# Editing a nanobody against a YolD-like protein

The target is a YolD-like family protein from Paenibacillus macquariensis.

Target sequence: MNAVPKPSGKKSTVSRPKRDDFELEELAEKIGEAKESSKRLRFVVWRNNDLIEGIVTELEPATQRVHIQTRDNGLLKILFIDILRADNIE

Starting nanobody: QVQLVESGGGLVQAGGSLRLSCAASGFISRLMIMWWYRQAPGKEREWVAAILLAGSLTWYADSVKGRFTISRDNAKNTVYLQMNSLKPEDTAVYYCNVRSLAYLSSEDSYWGQGTQVTVSA

Predicted complex (target, then binder):
């Protein structure tokens, strides 16, 4: 567990939750595997109260965006760093 | 601090093959993407292939799909670009580069010196 850089604390801040590099590496690996297998994931996205469920269709390296094809909301393009967690469905 | 050294360039006739290597020294986070770029005389540097170090995800520019293959070795300190069915328009200096997947404000922090590829008609 690395140090938590939270000078203002976790109270009502709008800052993106900080994750260490290991957590981000695991997230990147999971999203990459999901893209290759067309696996549906459930995403928690910073500043989005609704869970996003969809298939990863691309991780665009030049823009750092993950493309998520949802059932009813079309294709979403979300910055990798804004994805707080990606969970397996079922 | 990372140092990147490209090798494997040379002169080859159209239809031929070359394999480029990008050897990295120092620490490279698995959060990084290793890129191959190329720059032809009088042109802007352009991206041709990339590989995510956390896993095995790869990307290719349309101009090289099916002809070029990016890979890395088990030590994860060297990235390769296998170039097949080479065309004169592939003539360029090829550079490797490493950039973060996560941090938009990261500059391209590490570039190699480049290796020349020349494809004769």
């Amino acid at each position: 567990m690395n140090a938590v850089p939270k000078p203002s604390g976790k109270k009502s801040t709008v800052s993106r939750p900080k994750r260490d590099d290991f957590e981000l590496e695991e997230l990147a690996e999971k999203i990459g595997e999901a893209k290759e297998s067309s696996k549906r994931l459930r995403f928690v996205v910073w500043r989005n109260n609704d869970l996003i469920e969809g298939i990863v269709t691309e991780l665009e390296p030049a823009t750092q965006r993950v493309h998520i094809q949802t059932r009813d909301n079309g294709l979403l393009k979300i910055l990798f760093i804004d994805i707080l967690r990606a969970d397996n469905i079922e | 601090q990372v140092q990147l050294v490209e090798s494997g360039g040379g002169l080859v006739q159209a239809g031929g093959s070359l394999r480029l290597s990008c050897a990295a020294s120092g620490f490279i986070s698995r959060l990084m993407i290793m890129w191959w770029y190329r720059q032809a005389p009088g042109k802007e540097r352009e991206w041709v292939a990339a590989i995510l170090l956390a896993g095995s995800l790869t990307w290719y520019a349309d101009s090289v799909k099916g002809r070029f293959t990016i890979s890395r070795d088990n030590a994860k300190n060297t990235v390769y670009l296998q170039m097949n069915s080479l065309k004169p328009e592939d003539t360029a200096v090829y550079y490797c580069n490493v950039r973060s997947l996560a941090y938009l404000s990261s500059e391209d922090s590490y570039w190699g010196q480049g290796t020349q590829v020349t494809v004769s008609a």

All structures and binding effects described here are computed estimates, which only experiments could confirm.

## S29T/M32Y/Y103K

The mutant S29T/M32Y/Y103K ranks better than the starting nanobody and becomes the reference, the design on which further edits are made. In CDR1, T29 grazes target D21 as well as E25, while position 32 stays off the target. In CDR3, K103 loses the backbone hydrogen bond that Y103 makes to target Q64, and binder L101 replaces L104 against that glutamine. These small shifts do not reveal which edit helps.

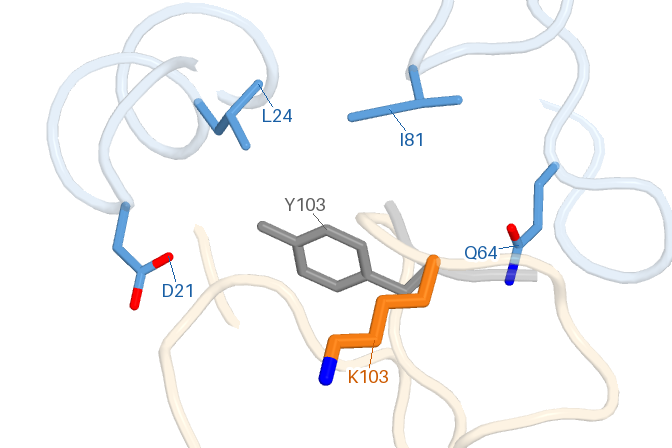
Y103K near target D21, L24, Q64 and I81, with the old side chain gray, the new one orange and target residues blue. The close-ups each come from a single predicted structure, whose polar contacts are dashed; the description keeps to bonds found in a majority of the models.

## L104I

L104I leaves the ranking about the same and is not kept. The leucine has no lasting contact in this reference, whereas isoleucine rests against target L79 and I81. The hydrophobic pairing is reasonable, but brings no predicted gain.

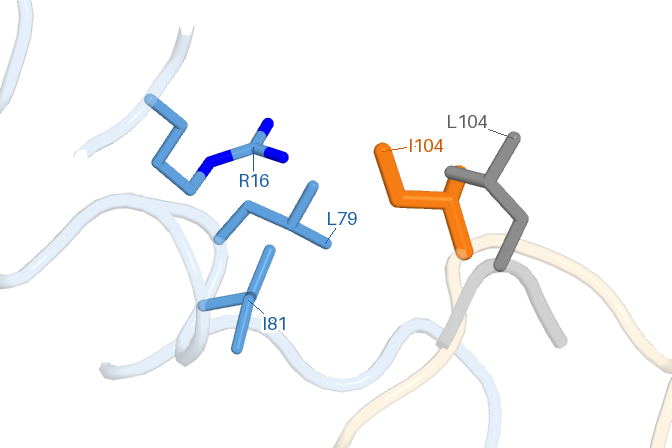
L104I beside target R16, L79 and I81.

## L52F/G55K/K103L

The predicted effect of L52F/G55K/K103L is strongly negative. In the reference all three positions make only light contact: binder L52 with target A28 and L59, G55 with target E29, and K103 with target Q64. The mutant cannot be placed reliably on the target. Added bulk in CDR2 may crowd the target helix, but no single edit can be blamed.

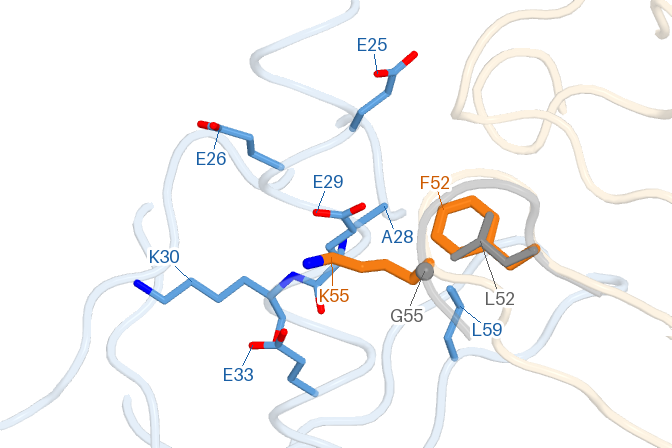
G55K and L52F, laid onto the reference pose, near target E25, A28, E29, E33 and L59.

## S100H

S100H outperforms the reference in silico and is carried forward. Histidine keeps the serine's backbone hydrogen bond to target Q64. Next door, binder L101 trades its packing against Q64 for a backbone hydrogen bond, and binder A102 settles against target F80. The benefit therefore seems to come from how CDR3 sits, more than from any contact of the imidazole ring.

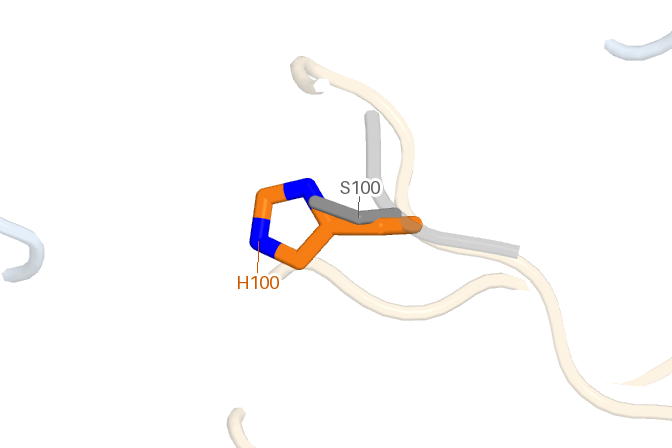
S100H, with no target residue close enough to be drawn.

## L31D/K103Y/L104T

L31D/K103Y/L104T ranks far worse. In the reference, binder L31 lies against target D21, L24 and E25, K103 now has a backbone hydrogen bond to target Q64, and L104 leans on target L79. No dependable complex emerges for the mutant. An aspartate between two acidic residues is a plausible culprit, although the CDR3 edits may contribute.

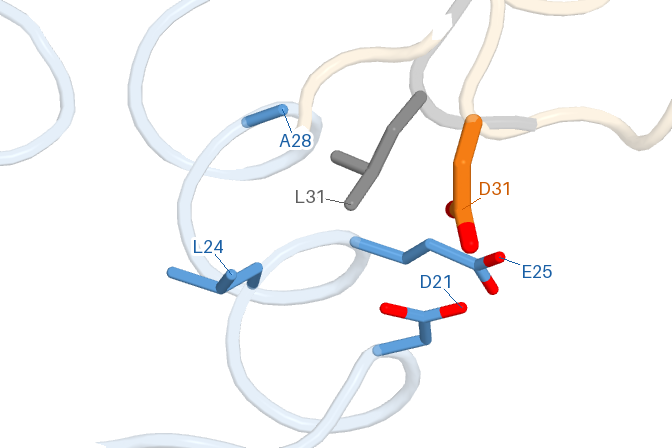
L31D, superposed on the reference pose, among target D21, L24, E25 and A28.

## L31R

L31R underperforms badly in silico. Arginine might seem a natural partner for target D21 and E25, yet the mutant has no trustworthy placement. Leucine probably serves here by covering target L24 and the aliphatic stems of the acidic side chains, a job that a long, charged residue would do poorly.

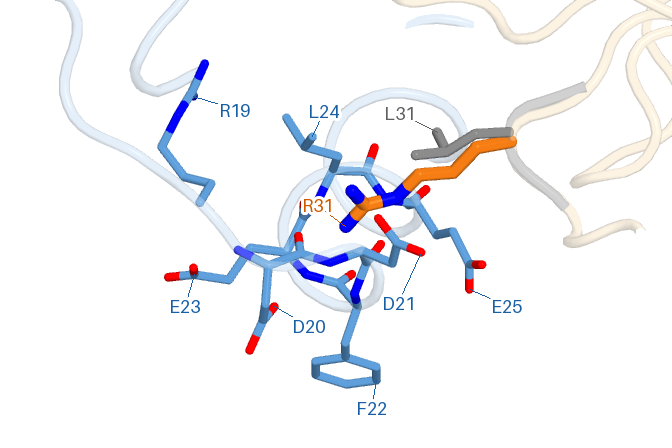
L31R, laid onto the reference pose, beside target residues R19 through E25.

## L31N

With L31N, the predicted effect is again strongly negative. Asparagine is close to leucine in size and carries no charge, but the nanobody's position on the target becomes uncertain. This suggests that the patch around target L24 needs a nonpolar partner, and that matching the volume is not enough.

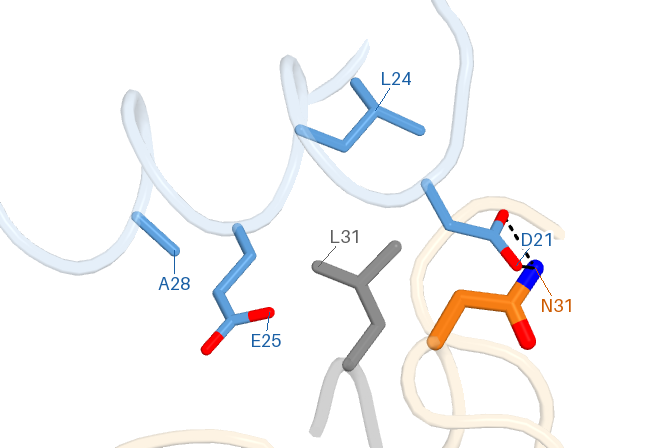
L31N with target D21, L24, E25 and A28.

## H100N

H100N ranks about level with the reference, so histidine stays. Asparagine only brushes target Q64, losing the backbone hydrogen bond, and binder A102 comes away from target F80. Meanwhile binder S56 gains a hydrogen bond to target E36, and binder L101 rests against Q64. The gains and losses may simply cancel.

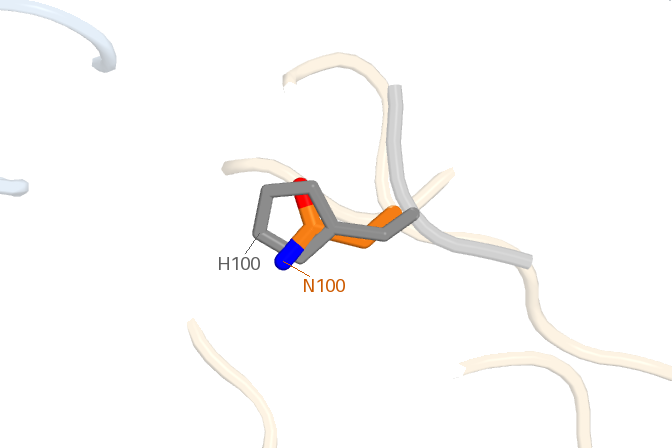
H100N, with no target residue near enough to appear.

## L31Y

L31Y ranks far worse than the reference. Tyrosine still meets target D21 and E25 but loses the leucine's contact with L24. Binder A54 gains contact with target E25, while the salt bridge from binder R30 to target E29 and the contact of binder A102 with target F80 both disappear. The ring apparently cannot sit where leucine does, so shape seems to matter along with hydrophobicity.

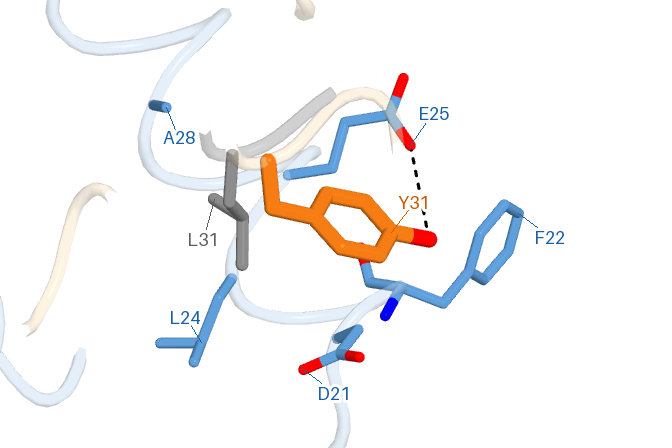
L31Y next to target D21, F22, L24, E25 and A28.

## L101S/K103Y/L104R

In silico, L101S/K103Y/L104R underperforms by a wide margin. The reference sets binder L101 against target L59 and F80, and binder L104 against target L79, with backbone hydrogen bonds from L101 and K103 to target Q64. The mutant yields no credible arrangement. Making both leucines polar probably strips CDR3 of its hydrophobic footing, though the three edits cannot be separated.

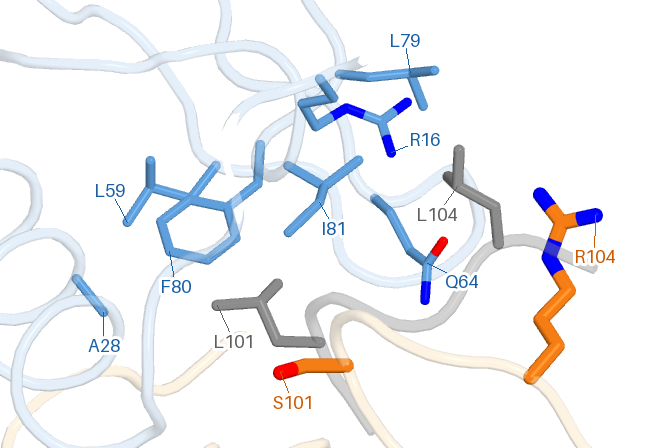
L101S and L104R near target L59, Q64, L79, F80 and I81.

## L57I

L57I has a large negative predicted effect. The CDR2 leucine spans target G32, K35, E36 and L59, bridging a helix and a strand, whereas isoleucine keeps only G32. The two side chains are isomers, so the likely cause is geometry: branching at the beta carbon puts bulk near the backbone and leaves less at the tip.

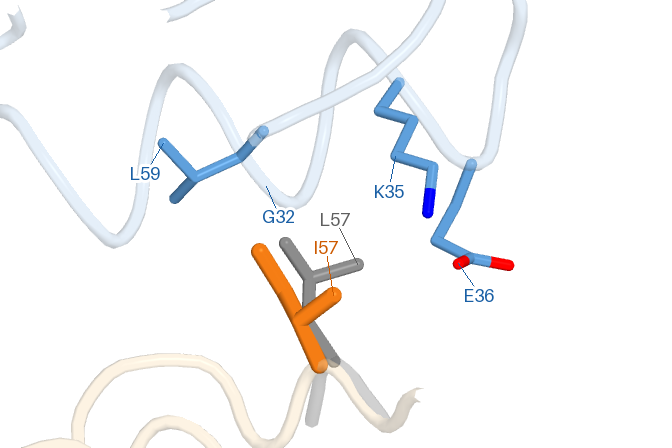
L57I facing target G32, K35, E36 and L59.

## A54V

A54V ranks better and joins the reference. Alanine only skims target E25, A28 and E29, while valine sits firmly against E29. Binder S56 also gains a hydrogen bond to target E36, although binder R30 loses its salt bridge to E29. A closer fit of CDR2 along the helix seems to outweigh that ion pair.

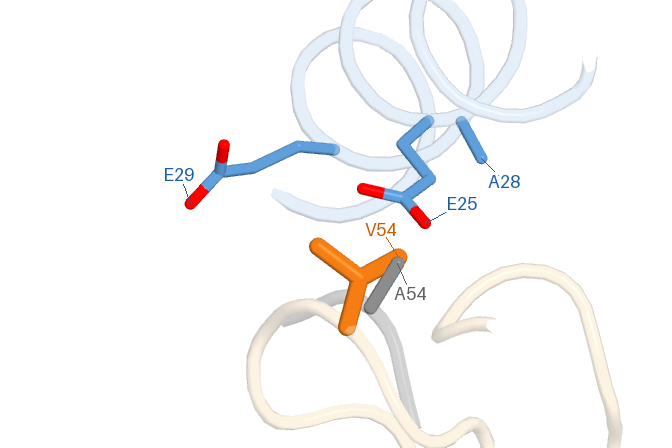
A54V alongside target E25, A28 and E29.

## L101D

L101D underperforms severely in silico. The leucine contacts target L59 and F80 and makes a backbone hydrogen bond to target Q64; with aspartate, the complex cannot be modelled with confidence. Burying a carboxylate against nonpolar side chains is costly, which probably explains the result and fits the poor showing of the mutant containing L101S.

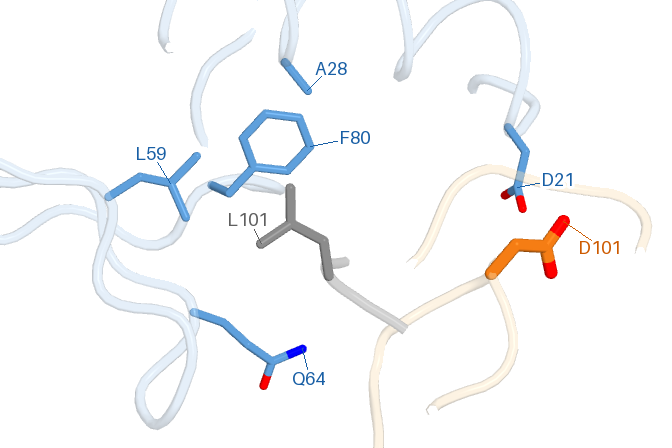
L101D, overlaid on the reference pose, near target L59, Q64 and F80.

## R99K

The predicted effect of R99K is neutral, and arginine is retained. A glancing contact with target A62 gives way to an equally faint one with target Q64. The edit preserves the charge at a position that appears peripheral.

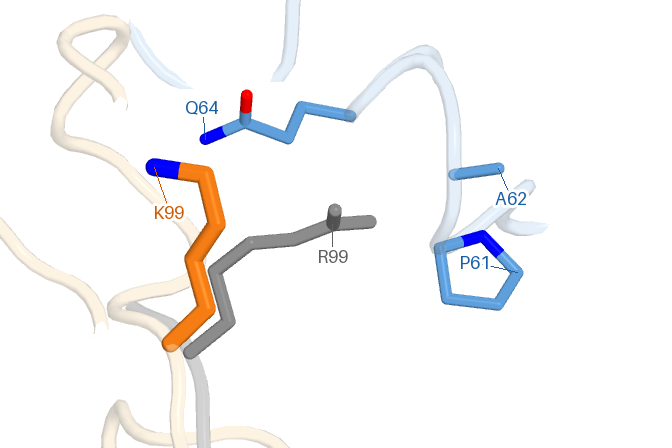
R99K near target P61, A62 and Q64.

## S109Q

S109Q makes no appreciable difference to the ranking and is set aside. Neither residue engages the target consistently, so this part of CDR3 seems indifferent to an exchange of polar side chains.

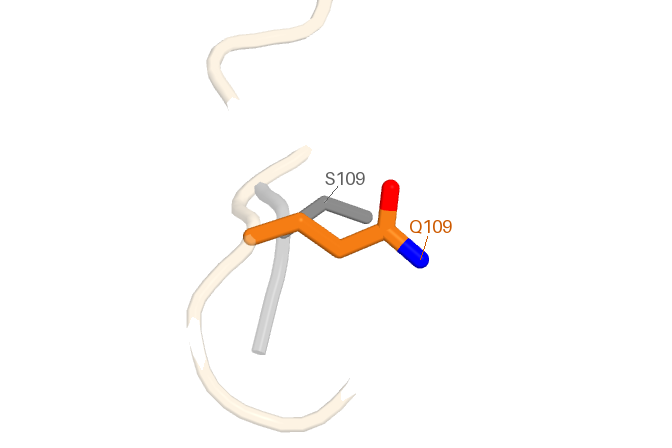
S109Q, with no target residue within drawing range.

## G55L/L57I/L104I

G55L/L57I/L104I ranks worse. Binder L55 lies against target E29 and G32, where glycine only grazes E29. However, I57 gives up the leucine's hold on target G32 and E36 and scarcely reaches L59, and I104 loosens the contact with target L79. Binder R30 regains its salt bridge to target E29, but S56 loses its hydrogen bond to target E36 and L101 leaves target L59. L57I is the likeliest cause, given its effect alone; the new contacts at position 55 may soften the loss.

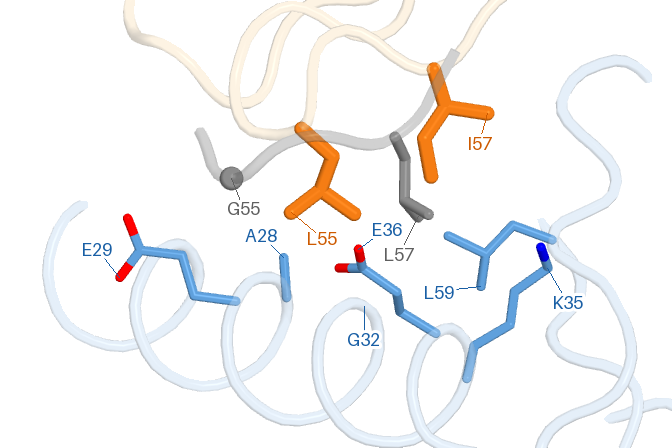
L57I and G55L with target E29, G32, K35, E36 and L59.

## M34V

M34V performs about as well as the reference in silico and is not adopted. Neither side chain makes a persistent target contact. Position 34 probably faces into the nanobody, while its neighbours I33 and W35 face the target.

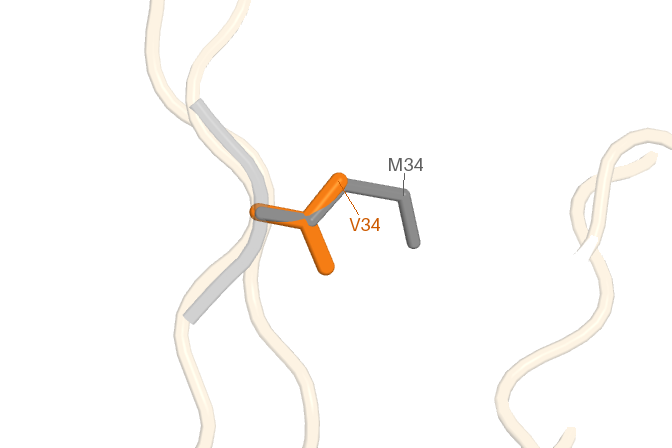
M34V, with no target residue close enough to show.

## S29T/M32Y/A54V/S100H/Y103K

The best design overall carries S29T/M32Y/A54V/S100H/Y103K. It ranks far better than the starting nanobody, and its interface is predicted with confidence.

Final nanobody: QVQLVESGGGLVQAGGSLRLSCAASGFITRLYIMWWYRQAPGKEREWVAAILLVGSLTWYADSVKGRFTISRDNAKNTVYLQMNSLKPEDTAVYYCNVRHLAKLSSEDSYWGQGTQVTVSA

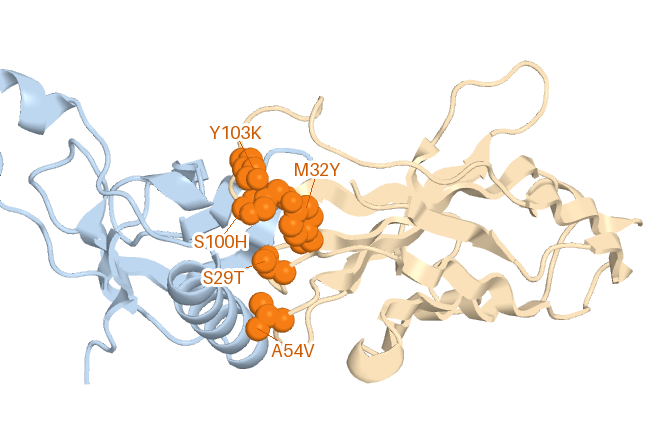
The final complex, with the target pale blue, the binder pale orange and side chains that differ from the start as orange spheres.

The predictions favor a binder anchored by a leucine in each CDR: L31 on target L24, E25 and F80; L57 on target G32, E36 and L59; and L101 on target L59 and F80. Around them, binder I33, W35 and W59 cover target P61, and W59 hydrogen bonds to target E58 and the L59 backbone, although no edit tests these three positions.

They also favor a small hydrophobic valine at binder position 54, against target E29, and histidine at 100, where asparagine does about as well. In the best design, CDR3 holds target Q64 through backbone hydrogen bonds while its nonpolar A102 and L104 cover target L79, F80 and I81. Binder positions 34, 99, 104 and 109 tolerate the mild single edits tried, without gain.

The edits to avoid, by these predictions, are charged, polar or large aromatic residues at binder position 31, isoleucine at 57, and aspartate or probably other polar residues at 101. Despite its many acidic side chains, this face of the target appears to reward well-fitted nonpolar contact above added charge.